# Mutations in a minibinder against a gammaproteobacterial TPM domain-containing protein

The target is a TPM domain-containing protein from Gammaproteobacteria.

Target sequence: GEQQPGALEAKSGAQLAVLLVPTTGDDSIEEYAVRTFEKWKLGQKKVDDGVLLLVAKNDRTLRIEVGYGLEEAITDVQAGRIISEQITPQFRQGYFYGGIQAGVDSLVQLIDAEKNPD

Starting binder sequence: DEEEMEIEFDIGDSKDRIRMMRIEEDGQISYMIILTFNRRFSKGLSPEELEEILRVLRKALKMAVRRAFGE

This is the structural model for those sequences.
């Protein structure tokens, strides 16, 4: 039909967010990440397919927060390895763009792999 | 308070968007990029589609990191 309510509902949009802050202040990075997720409503409401890379520059901390709809694509172990193997080594050398780029590239590829399994 | 730039591009029948924002809140300035895939996930991305998304996203990331970290 010309008007397709189901087609509009069938649209899904995974969301990947990167947030760069000076500090999370009195909050832990985990608390800040959760509030960011809620404030910006990352991911589609019924699918919950969002992921956030949060970097606190002055605190020298970072976190990957993964919405429920992406937990199979991006496990806690995979997120931790992206941080320790892809992001943090570059940050330690002062190469912040390179570290963030590597982490984001890995996240996008994991999301894509879930939708296109072998 | 906020400075927003939105980049929209087409992949197949969908339009993907990148929002880039400068947020001033609680006396500090932060930078946020949100990539929204407005596509169906039934088949995943072709190599060409993935490369296009990554190219646009890297450009936005470079801008945001330069402003946030001075790189």
């Amino acid at each position: 039909g010309e008007q397709q309510p189901g087609a509009l509902e069938a649209k899904s949009g995974a969301q990947l967010a990167v947030l760069l802050v000076p500090t999370t202040g009195d909050d832990s990075i985990e608390e800040y990440a959760v509030r960011t997720f809620e404030k910006w409503k990352l991911g589609q409401k019924k699918v919950d397919d969002g992921v956030l890379l949060l970097v606190a520059k002055n605190d020298r901390t970072l976190r990957i927060e993964v919405g429920y709809g992406l937990e199979e694509a991006i496990t806690d172990v995979q997120a931790g390895r992206i941080i320790s193997e892809q992001i943090t080594p570059q940050f330690r050398q002062g190469y912040f763009y390179g570290g963030i780029q590597a982490g984001v590239d890995s996240l996008v590829q994991l999301i894509d792999a879930e939708k296109n399994p072998d | 308070d906020e400075e927003e730039m939105e980049i929209e591009f087409d992949i197949g029948d969908s339009k993907d968007r990148i929002r880039m924002m400068r947020i001033e809140e609680d006396g500090q300035i932060s930078y946020m990029i949100i990539l929204t895939f407005n596509r169906r996930f039934s088949k995943g991305l072709s190599p060409e589609e993935l490369e296009e998304i990554l190219r646009v996203l890297r450009k936005a990331l470079k801008m945001a990191v330069r402003r946030a970290f001075g790189e």

All structures, and all judgments of whether binding strengthens, weakens or holds, are computed rather than measured.

## I33W

Binder mutation I33W is a predicted regression from the starting design, which remains the current lead. This strand position keeps its backbone hydrogen bond to target V18, and tryptophan adds side-chain contact with V18. That contact may not offset the ring's bulk or the loss of a β-branched, strand-favoring residue.

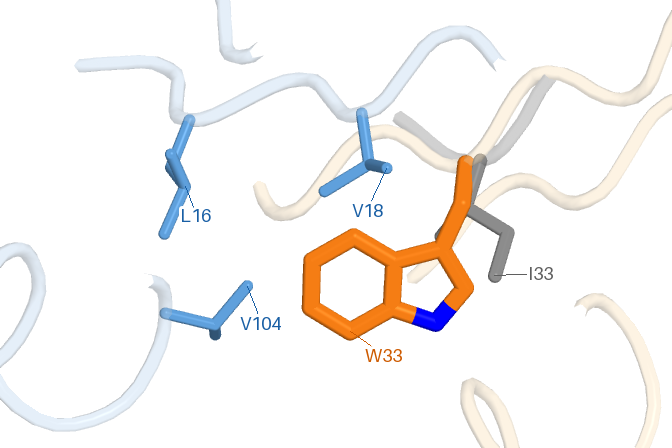
Close-up of I33W with target L16, V18 and V104, showing the old side chain in gray, the new one in orange and target residues in blue. Dashes in these pictures mark polar contacts in a single prediction; the text counts only contacts that most of the models share.

## M21L

M21L probably makes a better binder in the model and becomes the current lead. Both side chains rest against target W40 from the binder's second strand, while binder I34 loses contact with target Q15. Leucine, being less flexible, may cover the tryptophan at a lower entropic cost.

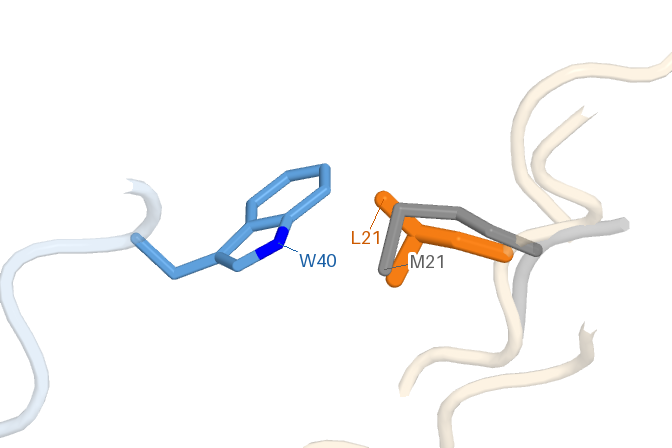
M21L beside target W40.

## R39V

The binder is changed by R39V, and predicted binding is impaired. The loop arginine grazes target A10, K11 and S12, whereas valine brushes only S12. Such faint contacts explain little, though an exposed loop may favor a polar residue.

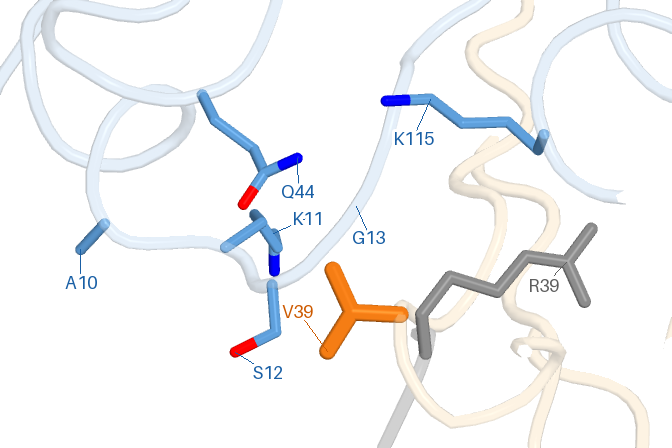
R39V with target A10, K11, S12, G13, Q44 and K115.

## A68I

With A68I, predicted affinity holds steady, and the mutation is not kept. Isoleucine retains this helix position's contact with target L20 and also reaches K57, while binder L35 gains contact with target L16. The site appears to accept extra bulk without rewarding it.

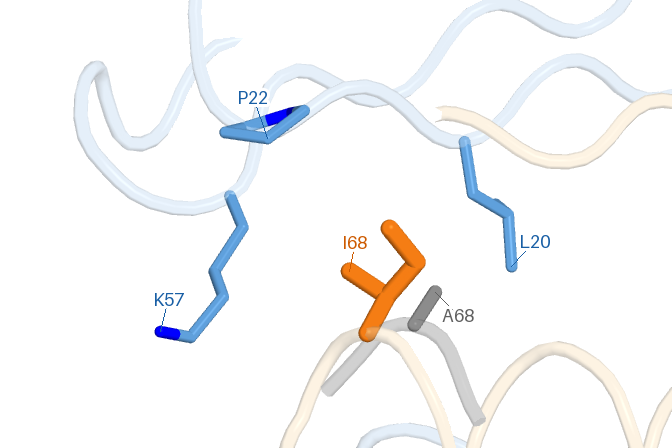
A68I with target L20, P22 and K57.

## R58Y

R58Y is a computed step back from the current lead. The helix arginine forms a salt bridge with target D105, lies against Q101 and hydrogen-bonds through its backbone to Y97. Tyrosine still touches Q101 and hydrogen-bonds to D105, but lacks the charge and the Y97 bond. Binder L45 and L54 also lose contact with target D112 and D105, respectively, so the ring may unsettle nearby packing.

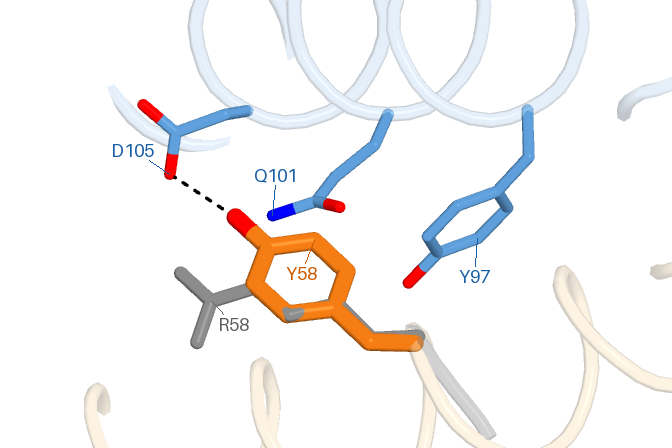
R58Y with target Y97, Q101 and D105.

## F37L and L57R

Together, F37L and L57R probably make a worse binder in the model. In the loop, L37 keeps the backbone bond to target A14 and the contact with I111, but loses side-chain contact with A14. In the helix, R57 gives up leucine's contact with target V104 and only skims V108. Charge beside these valines may be costly, but this design cannot separate the mutations.

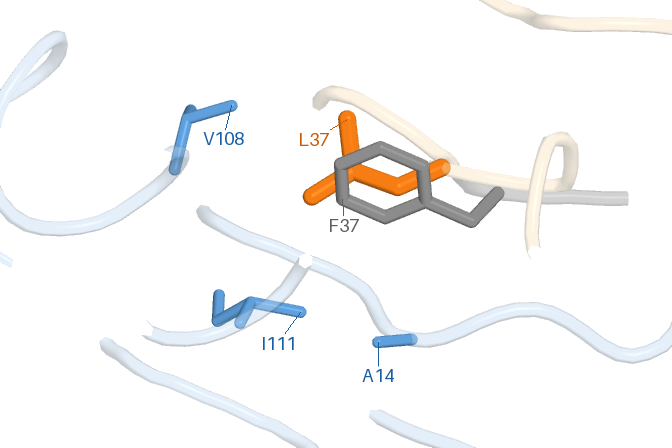
F37L with target A14, V108 and I111.

## L54Y and V65K

The helix is changed by L54Y and V65K, and a large impairment of binding is predicted. Y54 trades leucine's contact with target V108 for Q101 and adds a hydrogen bond to D105. K65 loses valine's contact with target Y97 and finds no lasting partner. The binder shifts, and its R58 salt bridge to target D105 breaks. Either mutation could be disturbing the helix's hydrophobic fit.

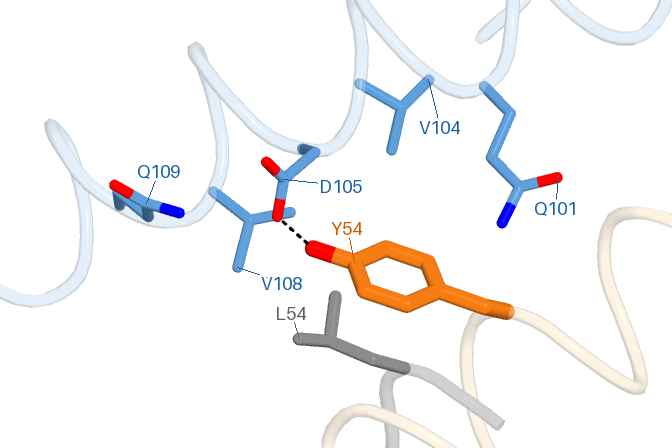
L54Y with target Q101, V104, D105, V108 and Q109.

## R58K

Under R58K, modelled affinity is about level, and the current lead stays. Lysine keeps the contact with target Q101 but loses the D105 salt bridge and the backbone bond to Y97. Those bonds therefore seem dispensable. Given the tyrosine result, a flexible, positively charged side chain may be what matters here.

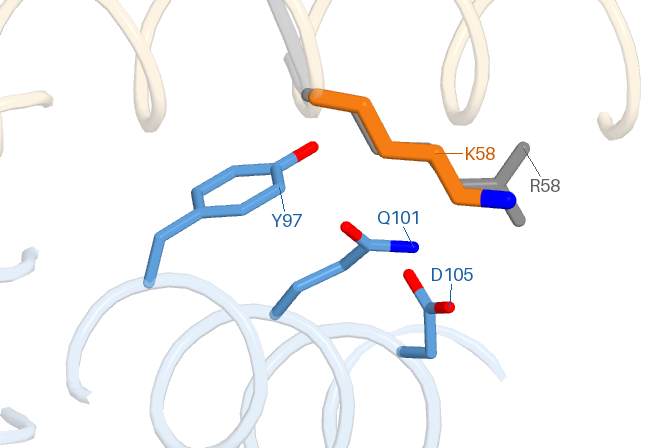
R58K with target Y97, Q101 and D105.

## M32H

M32H is a large predicted regression from the current lead. Like methionine, histidine touches target L19 and W40 from the binder's third strand, although binder Q28 loses its hydrogen bond to the target T23 backbone. The contacts hardly explain a drop this large; a rigid, polar ring plausibly suits this hydrophobic site poorly.

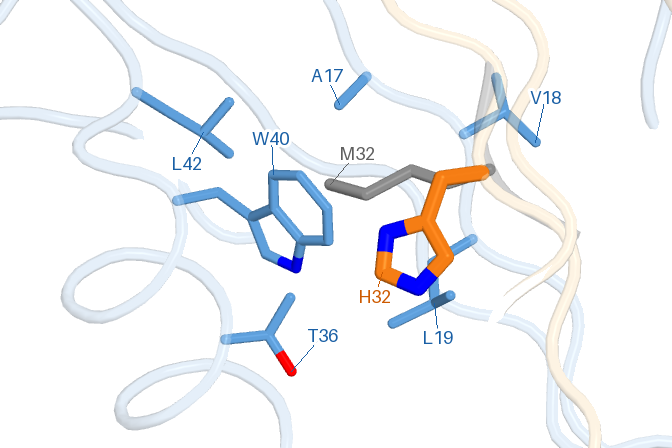
M32H with target A17, V18, L19, T36, W40 and L42.

## I33V and E71Q

The pair I33V and E71Q probably gives a better binder in the model and becomes the current lead. V33 preserves the backbone bond to target V18. At the C-terminus, Q71 rests against target F96, where glutamate in the previous lead has no persistent contact. Binder M32 gains contact with target A17, binder L61 reaches target I100, and binder N38 hydrogen-bonds to target S12. A smaller strand residue and a neutral terminal side chain may allow closer seating, but neither can be credited alone.

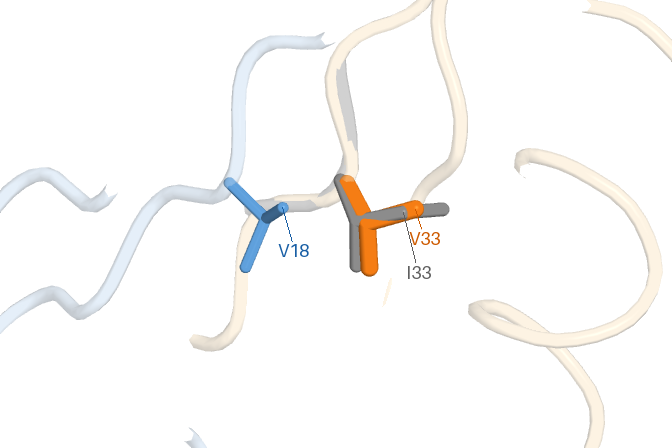
I33V beside target V18.

## R40F

The binder is changed by R40F, with no net effect on predicted binding, and the mutation is dropped. The loop arginine has no stable partner on the target, and phenylalanine merely brushes S12, suggesting a peripheral position.

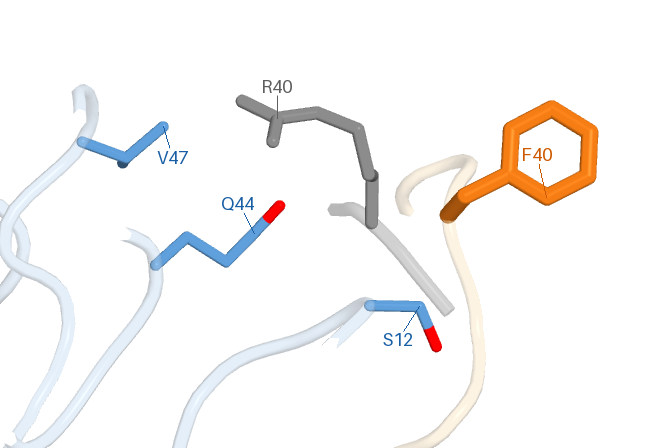
R40F with target S12, Q44 and V47.

## E2I and K43R

With E2I and K43R, predicted affinity falls. Near the N-terminus, I2 grazes target W40, where glutamate makes no lasting contact, while R43 loses the loop lysine's faint contact with target K115. Binder M32 and F69 lose contact with target A17 and V55, respectively. These distant changes do not reveal which mutation is responsible.

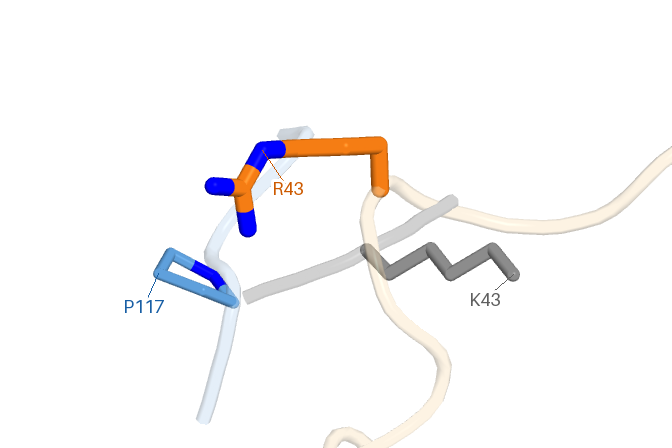
K43R beside target P117.

## F37L

F37L alone brings no predicted change from the current lead and is not kept. Leucine retains the backbone bond to target A14 but loses the bond to G13 and the side-chain contacts with A14 and I111. The binder N38 bond to target S12 also disappears. This tolerance points toward L57R as the earlier pair's liability, although the lead has since changed.

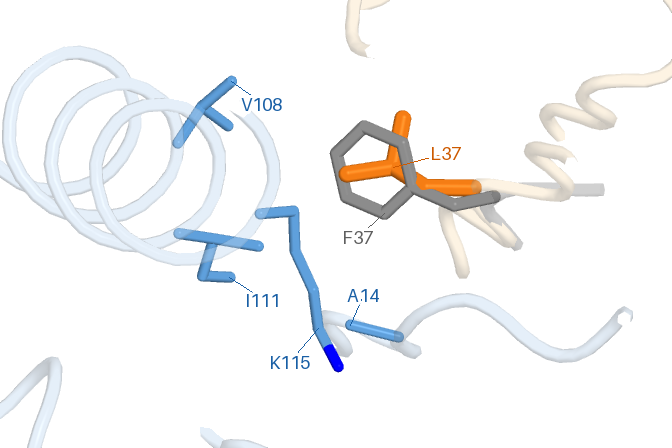
F37L with target A14, V108, I111 and K115.

## F37L and R40F

Combining F37L and R40F is probably neutral in the model, so the current lead stands. L37 keeps its backbone bonds to target G13 and A14 but loses the side-chain contacts with A14 and I111. F40 now lies against target A10, while the binder N38 bond to target S12 is lost. This loop seems to exchange contacts at little cost.

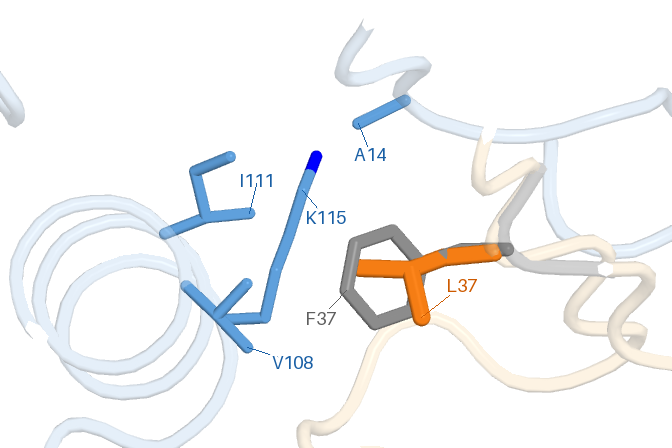
F37L, from the design that also carries R40F, with target A14, V108, I111 and K115.

## L61F

The helix is changed by L61F, and predicted binding is heavily impaired. Leucine sits among target V18, Y97, I100 and V104. Phenylalanine keeps the aliphatic partners but loses Y97, and neighboring binder L57 loses target V104. The ring is probably too large or rigid for this hydrophobic pocket.

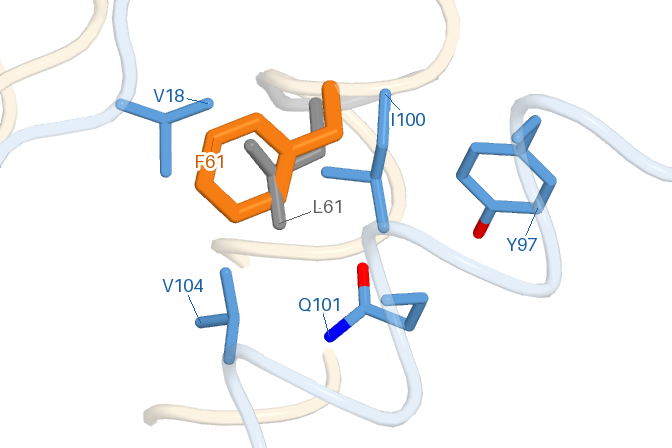
L61F with target V18, Y97, I100, Q101 and V104.

## V33L

With V33L, computed affinity falls. The backbone bond to target V18 persists, but adjacent binder M32 loses contact with target A17. Leucine, like tryptophan, lacks the β-branching of valine and isoleucine, which may help hold this strand in shape.

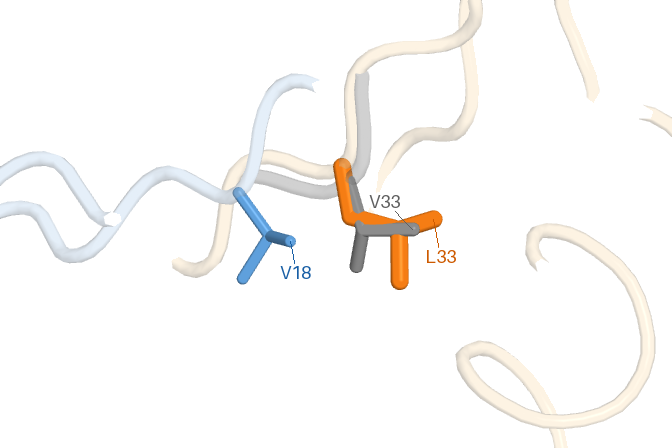
V33L beside target V18.

## L35F and G44K

L35F with G44K is a predicted regression from the current lead. F35 preserves the strand's backbone bond to target L16. The loop glycine skims target D112, K115 and N116, whereas lysine grazes only D112. Binder M32, N38 and L61 lose their links to target A17, S12 and Y97, respectively. Crowding in the strand or reduced loop flexibility could be responsible.

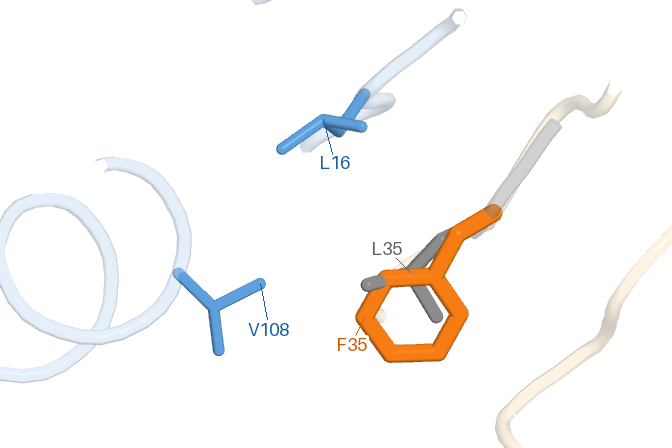
L35F with target L16 and V108.

## M32Y and Q71V

M32Y with Q71V probably makes a far worse binder in the model. Y32 keeps methionine's contacts with target A17, L19 and W40, while V71 loses glutamine's contact with target F96. Binder L61 and F69 also lose target Y97 and V55, respectively. The histidine result suggests that a ring at position 32 fits poorly, but Q71V may contribute.

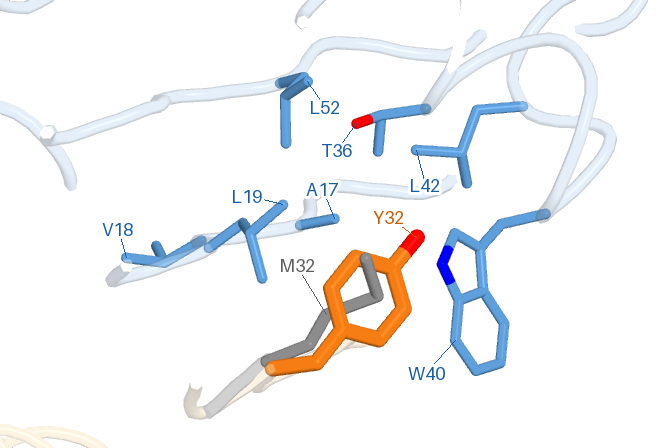
M32Y with target A17, V18, L19, T36, W40, L42 and L52.

## Final design

The best design carries M21L, I33V and E71Q. It is predicted to bind better than the starting design, and its interface is modelled with confidence.

Final binder sequence: DEEEMEIEFDIGDSKDRIRMLRIEEDGQISYMVILTFNRRFSKGLSPEELEEILRVLRKALKMAVRRAFGQ

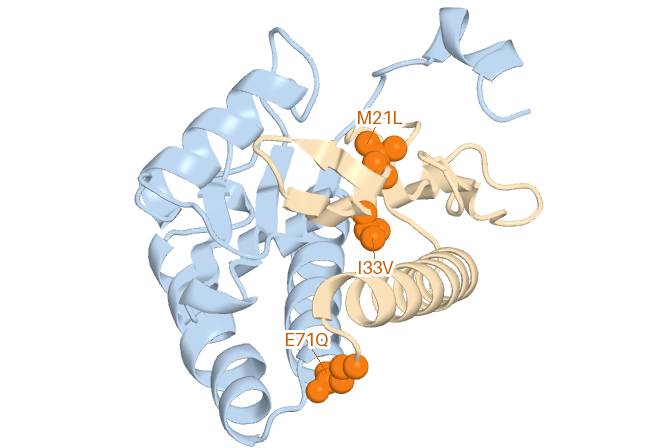
The final complex, with the target in pale blue, the binder in pale orange and side chains that differ from the start as orange spheres.

## What the target wants from a binder

The predictions favor a binder strand that pairs with the target's, with binder Y31, V33 and L35 bonded to the backbones of target L20, V18 and L16. Position 33 suits a β-branched residue. Around target W40, the preference is for leucine at binder position 21 and flexible, nonpolar methionine at 32.

Along the binder helix, the predictions favor leucine at 61, in the pocket formed by target V18, Y97, I100 and V104. Aliphatic residues at 54, 57 and 65 also seem preferred, though they are only changed in pairs of mutations. Position 58 takes arginine or lysine near target D105. Glutamine at 71 meets target F96, but its separate value is unknown.

The models argue against rings at binder positions 32, 33, 58 and 61, against valine at 39 and, less certainly, against charge at 57 and 65. Positions 37, 40 and 68 tolerate the substitutions tried, but added hydrophobic bulk at 40 or 68 brings no predicted gain.